An antibody Fv against the phosphorylation site of bacterial HPr

The binder covers a face of HPr, the phosphocarrier of the bacterial phosphotransferase system, where two helices lie beside a strand. Nonpolar side chains on the helices form a patch, with serines and charged residues around it.

Target sequence: MTTEKILLASVNDVKDFVSAVTTANCDIDIAADRYVIDAKSIMGIFSLDLSKPLELRINSSDANEVDAVRQKISKFIIKD

Starting Fv: VH: QVQLVESGPGRVKPSQTLSLTCTVSGDSISSRYDAWNWIRQPAGKELEWIGRIFDRTPPVYNPSLKSRVTISVDRSKNEFSLTLNSVTAADTAVYFCGRWNDLENTGYWGQGTLVTVSS VL: AIQMTQSPSTLSASVGDRVTITCRASQDLSLLLAWYQQKPGKAPKLLIYDASILQSGVPTRFSGSGSGTEFTLTISSLQPDDFASYYCQQFVKYSTFGRGTKVEIK

Backbone model:
Amino acid sequence: MTTEKILLASVNDVKDFVSAVTTANCDIDIAADRYVIDAKSIMGIFSLDLSKPLELRINSSDANEVDAVRQKISKFIIKD
Amino acid sequence: QVQLVESGPGRVKPSQTLSLTCTVSGDSISSRYDAWNWIRQPAGKELEWIGRIFDRTPPVYNPSLKSRVTISVDRSKNEFSLTLNSVTAADTAVYFCGRWNDLENTGYWGQGTLVTVSS
Amino acid sequence: AIQMTQSPSTLSASVGDRVTITCRASQDLSLLLAWYQQKPGKAPKLLIYDASILQSGVPTRFSGSGSGTEFTLTISSLQPDDFASYYCQQFVKYSTFGRGTKVEIK
């Protein structure tokens, strides 16, 4: 399982993000506080506090699959 | 065909706990994309969303009700439930359970059950 | 919290009329708005999702339009079965409903 920190600052960011992750063949989750939701669920994402960074969890052991997801969502990833 | 049926007592006394069960038939309650919802509607008033739960995740509640409400899933019975503590007359309403599939954008509500809060 | 303003609250119309119902949101919803029909004593029935997409089995006289903060449900030629209450619902936050529009026989 690979984790990334993301920020979804607007309604359009959420729509673009969901469009990107929906093409993935692996399970992808978002964690915020005590909630864990499916990253492909747009209603689920809007239930989170989007003013704060979120933890993205890419559930795949295939490095190529993980890299493909990262590339599609790269603009939402926050670097520390 | 998916069917949702609300069940529980028709009357609850003030200060007690309202408990309702939604029985799901014709499909499995286990799904990553199914949001299981409760809504209510007092007579002559607007629809009010109570909360939702995805299987295996914590529920999300309407902030105005959060301190009193619990939603949970019983996979073995293919059911999900609503518990509302410390009820008053203001909690008298028709309660509906519902399923929304967030990937397919399909939604369905049960027929509802009237709950009256009175002495 | 996102407030939904639905208008009108009551609408009197005749069979064959074009009926228009509006929902306004206090915040940008993009396309994340649904329309429901509810008849007395019945559960709400989904008509339209994503602002404009008809649910399977919904007659084509129903249409939805809008994005962002203003949305419209239109019934192009009102039929006897369409006398009911209509509600919008947003999905960006805690699933706020409009207060409803009752469509009555004139």

Binder residues carry H: for the heavy chain or L: for the light chain, and target residues have no prefix. Numbering runs sequentially along each chain and follows no antibody scheme. All structures and changes in binding described here are computed predictions, not experimental observations.

The first design combines H:A35V with L:L32Q. In the starting Fv, H:A35 only grazes M43, while L:L32 in CDR-L1 rests against V11, I42 and F46. The pair ranks worse, so the starting Fv remains the current lead. No reliable pose emerges to explain this, though a polar amide may be a poor match for three nonpolar neighbours.

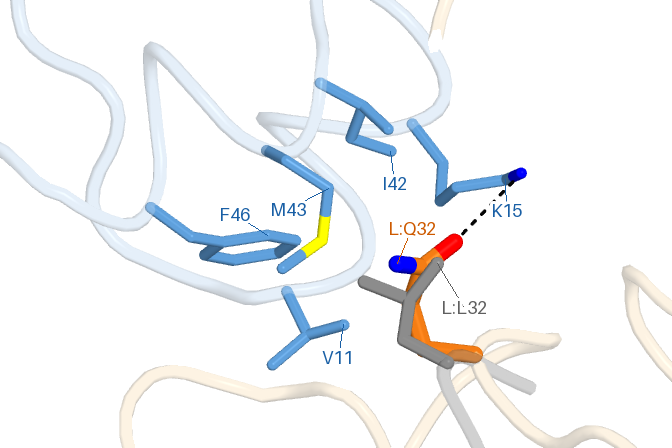
L:L32Q near V11, I42 and F46, with the old side chain in gray, the new one in orange and target residues in blue. Each close-up shows one of several predicted models, with close polar atoms joined by dashes; some don't hold up in repeat predictions, and the text doesn't count them.

H:F54L changes a CDR-H2 phenylalanine that lies against G44. This design ranks better and becomes the current lead. The leucine meets M43, and three other contacts appear: H:Y33 with K40, H:A35 with M43, and H:P58 with S47. A smaller side chain that is still nonpolar probably lets the heavy chain settle more closely around the helix.

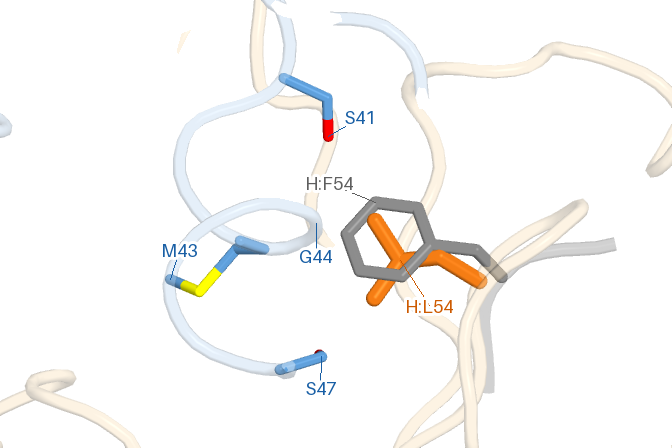
H:F54L beside S41, M43, G44 and S47, with the old binder laid onto the new pose.

H:R32V and H:Y33N alter neighbours in CDR-H1. The arginine forms a salt bridge with D38, and the tyrosine hydrogen-bonds to D38 while touching K40 and S41. Together they rank worse and are dropped. The asparagine keeps a hydrogen bond to D38 but reaches neither K40 nor S41, and the valine hardly meets D38. L:L32 also loses contact with K15. The missing charge pair, the shorter reach or both could be responsible.

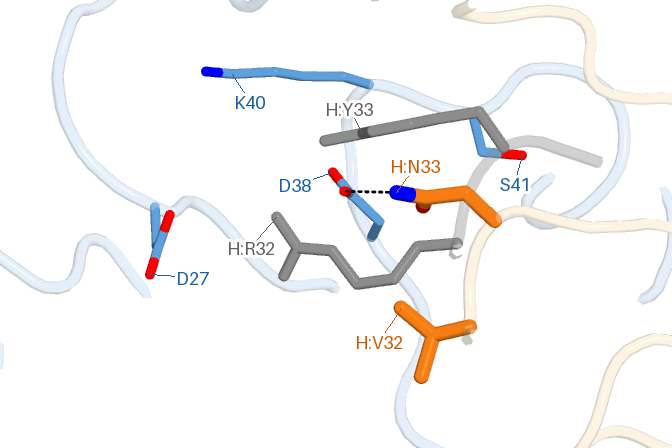
H:R32V and H:Y33N with D27, D38, K40 and S41.

In the light chain, L:S30K replaces a serine hydrogen-bonded to N12, and L:K93N replaces a CDR-L3 lysine that just brushes F46 and L48. The result ranks far worse, and the current lead stands. The complex cannot be modelled with confidence. One possibility is that a lysine at L:30 gives up the hydrogen bond and brings positive charge too near K15.

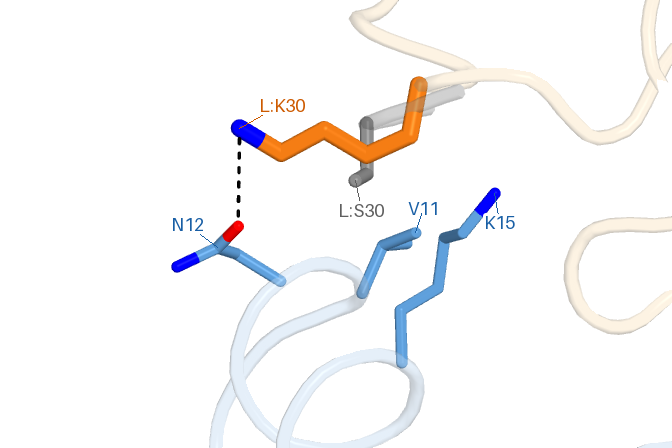
L:S30K with V11, N12 and K15.

L:L32G, made alone, removes the side chain that touches K15, I42 and F46 in the current lead. It ranks far worse and is not kept. Glycine makes no lasting target contact, and both the L:S30 hydrogen bond to N12 and the L:D50 salt bridge to K15 disappear. Bulk here seems to cover the nonpolar patch and also hold nearby polar contacts in place.

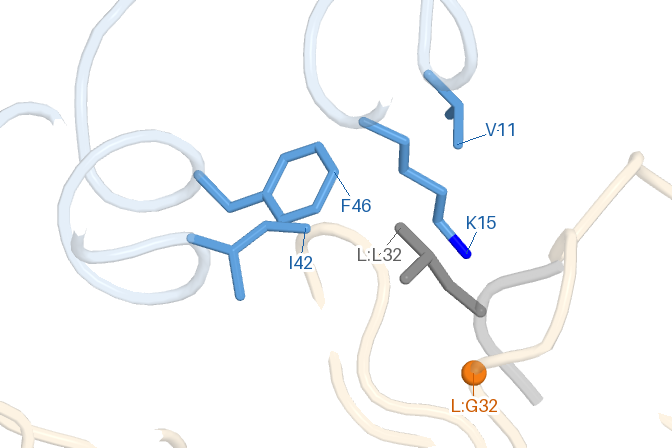
L:L32G facing V11, K15, I42 and F46.

The next design pairs H:R56P with L:S30I. H:R56 in CDR-H2 forms a salt bridge with D29 and leans on I37, while L:S30 bonds to N12. This combination ranks far worse, leaving the current lead unchanged. The proline only skims Y35 and V36. The isoleucine touches V11 and K15, but N12 loses its hydrogen bonds from both L:30 and L:D28. Contacts of H:L54 with M43 and H:P58 with S47 also go. Lost polar pairings on either chain may account for the drop.

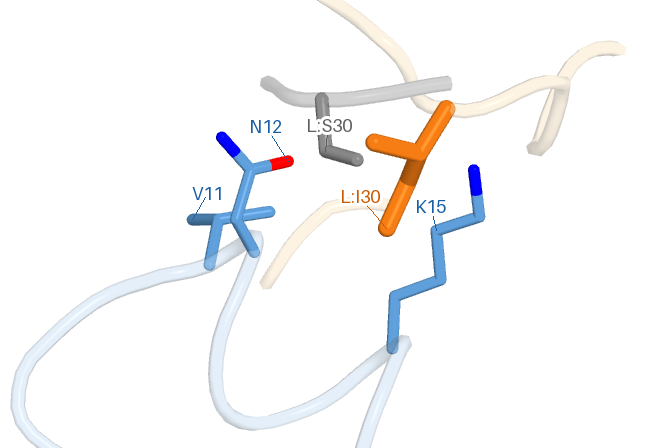
L:S30I next to V11, N12 and K15.

H:A35V is then combined with L:L32F. In the current lead, the CDR-H1 alanine touches M43 and the leucine touches K15, I42 and F46. The design ranks better, and both substitutions are carried forward. The valine stays on M43, and the phenylalanine adds V11 to the leucine's partners. H:R52 gains contact with M43 as H:W100 loses it, while H:Y33 leaves K40 and H:P58 leaves S47. The ring plausibly covers the patch more fully, although its effect is not isolated. Since H:A35V is tolerated here, glutamine looks the likelier liability in the first design.

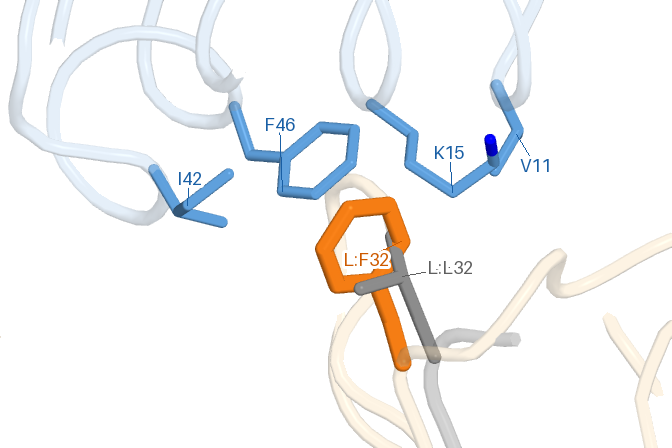
L:L32F facing V11, K15, I42 and F46.

H:P58A and L:F91V shrink a CDR-H2 proline lying against Y35 and a CDR-L3 phenylalanine lying against M43. The ranking is about the same, and neither is adopted. Each smaller residue keeps its partner, which suggests that neither contact needs a ring.

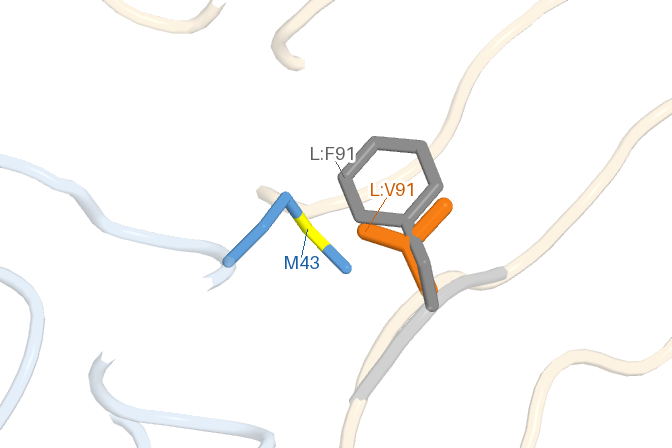
L:F91V beside M43.

Another design carries H:D102N and L:F32K. H:D102 in CDR-H3 hydrogen-bonds to S41 and to the backbone of I42 and M43, while L:F32 covers V11, K15, I42 and F46. It ranks far worse and is set aside, with no dependable pose. A carboxylate suits the exposed backbone NH groups at the start of a helix, so a neutral amide may serve less well. Lysine also puts a charge by the nonpolar patch and K15. Either could explain the result.

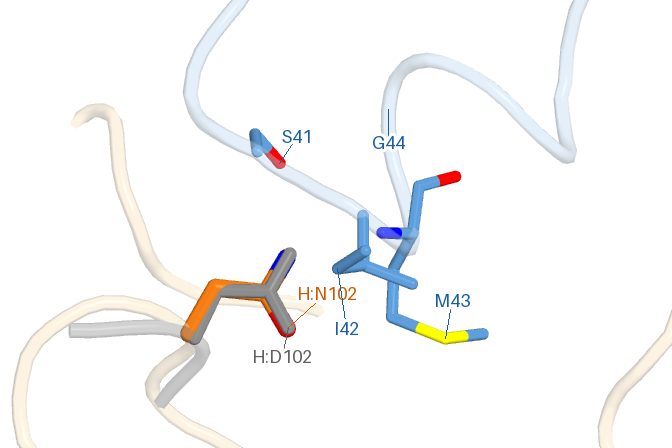
H:D102N near S41, I42, M43 and G44, with the variant laid onto the earlier design's pose.

H:L54R exchanges the leucine resting on M43 for arginine. Compared with the current lead it ranks far worse, so leucine stays. The arginine hydrogen-bonds to S41 but no longer lies against M43. Elsewhere, H:R32 gains a salt bridge to D29 and H:W100 touches M43. These gains apparently cannot repay the cost of placing a long, charged side chain in a snug, largely nonpolar site.

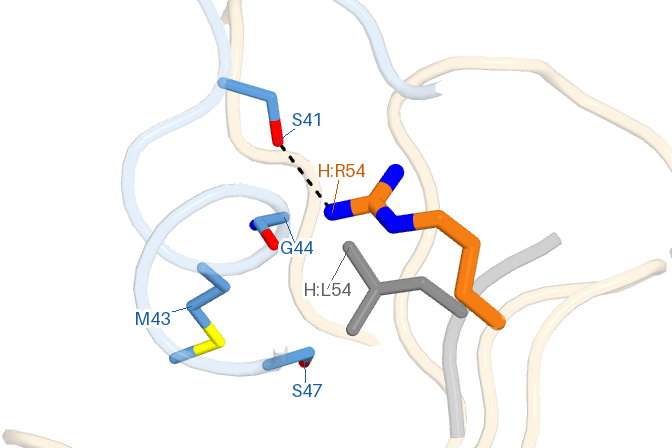
H:L54R with S41, M43, G44 and S47.

H:Y33H and H:D102E change the tyrosine bonded to D38 and the aspartate bonded to S41 and the backbone of I42 and M43. This design ranks about level with the current lead, which is retained. Both new residues preserve those hydrogen bonds, H:R32 switches its salt bridge from D38 to D29, and H:P58 regains S47. The conserved bonding probably explains the small net effect.

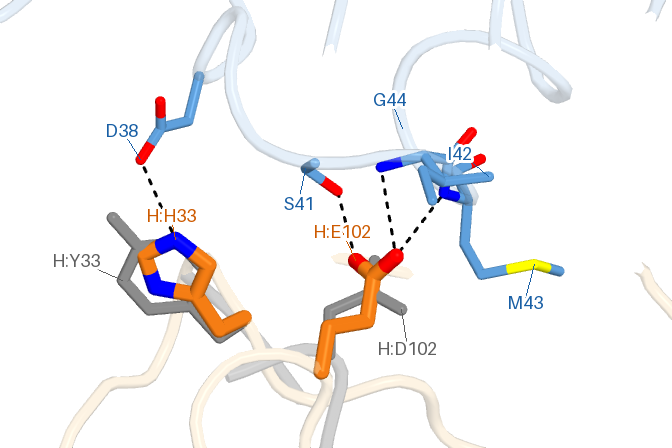
H:Y33H and H:D102E with D38, S41, I42 and M43.

H:P58F and L:S30Y put aromatic rings in place of the proline on Y35 and the serine that touches V11 and bonds to N12. The pair ranks worse and is discarded. The phenylalanine reaches Y35, I37, S47 and L48, and the tyrosine lies on V11 and K15. However, N12 again loses both hydrogen bonds, H:L54 leaves M43, and L:L31 leaves K15. The added bulk may displace contacts worth more than those it creates.

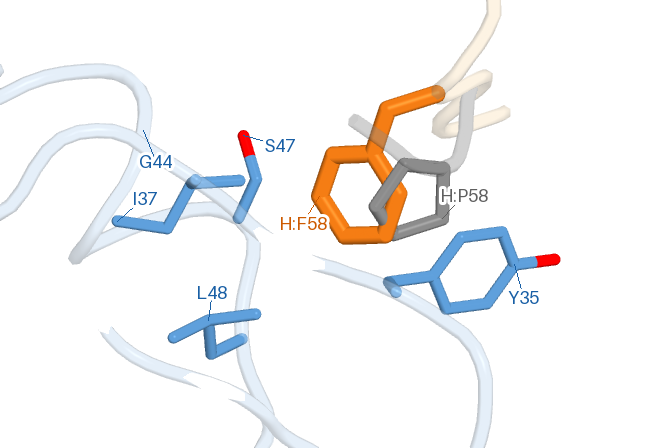
H:P58F among Y35, I37, S47 and L48, with the old binder laid onto the new pose.

L:F91I swaps the CDR-L3 ring on M43 for a branched aliphatic side chain. The ranking hardly moves, and phenylalanine is kept. Isoleucine still touches M43, while H:R32 adds a salt bridge to D29 and L:S30 fits more closely against N12. As with valine, nonpolar contact appears to be enough here.

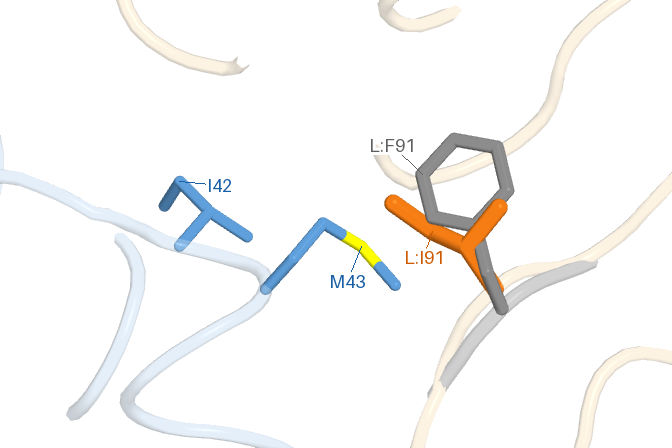
L:F91I beside I42 and M43.

H:W36L is tried together with H:D102E. The tryptophan has no persistent target contact, and the aspartate holds S41 and the backbone of I42 and M43. This design ranks better and takes over as the current lead. The leucine likewise makes no lasting contact, and the glutamate repeats the aspartate's interactions, so the contacts do not explain the gain. Altered packing within the heavy domain is possible, but neither substitution is tested alone.

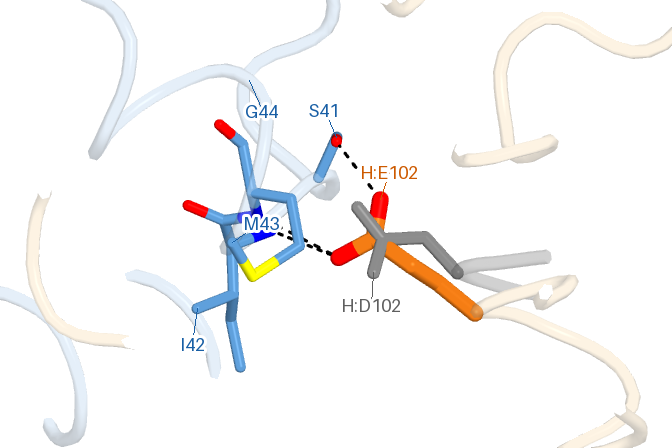
H:D102E with S41, I42, M43 and G44.

H:T57N changes a CDR-H2 threonine that sits against I37. It ranks about the same as the current lead and is not taken up. Asparagine touches I37 too, suggesting that this contact does not depend on threonine's particular shape.

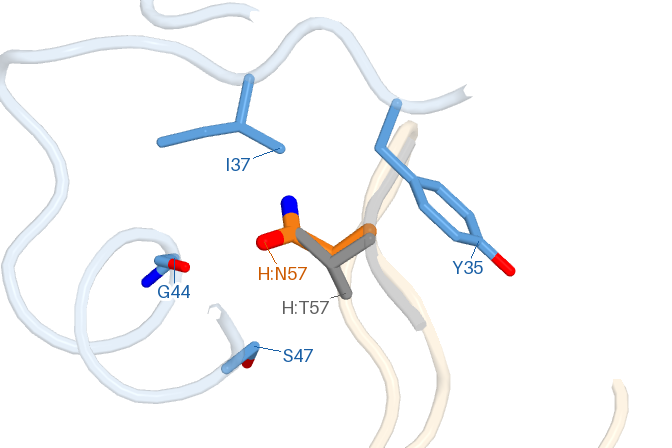
H:T57N near Y35, I37, G44 and S47.

The best design overall carries H:A35V, H:W36L, H:F54L, H:D102E and L:L32F. It ranks far better than the starting Fv, and its interface is predicted with confidence.

Final Fv: VH: QVQLVESGPGRVKPSQTLSLTCTVSGDSISSRYDVLNWIRQPAGKELEWIGRILDRTPPVYNPSLKSRVTISVDRSKNEFSLTLNSVTAADTAVYFCGRWNELENTGYWGQGTLVTVSS VL: AIQMTQSPSTLSASVGDRVTITCRASQDLSLFLAWYQQKPGKAPKLLIYDASILQSGVPTRFSGSGSGTEFTLTISSLQPDDFASYYCQQFVKYSTFGRGTKVEIK

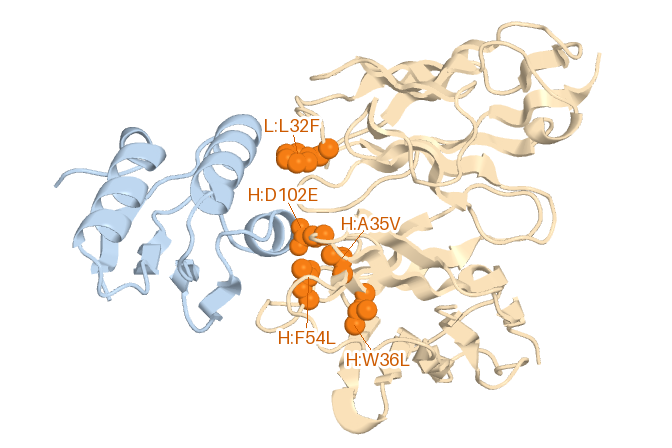
The whole final complex, with the target in pale blue, the binder in pale orange and the side chains that differ from the start as orange spheres.

For this target, the predictions favor a nonpolar centre. They call for a large hydrophobic side chain at L:32 over V11, I42 and F46, with phenylalanine in the best design. Around M43 they favor leucine at H:54, a small nonpolar residue at H:35, and a nonpolar residue at L:91, where size seems to matter little.

Around that centre, the best-ranked designs keep a carboxylate at H:102 for S41 and the helix backbone, arginine at H:32 and a hydrogen-bonding ring at H:33 near D38, arginine at H:56 by the strand, and L:D28 and L:S30 on N12. These preferences are less certain because the evidence comes from paired substitutions and accompanying contact changes. H:57 and H:58 tolerate modest changes. The predictions argue against glycine or polar residues at L:32, arginine at H:54, bulky replacements for L:S30, and extra contacts at the rim that cost existing hydrogen bonds.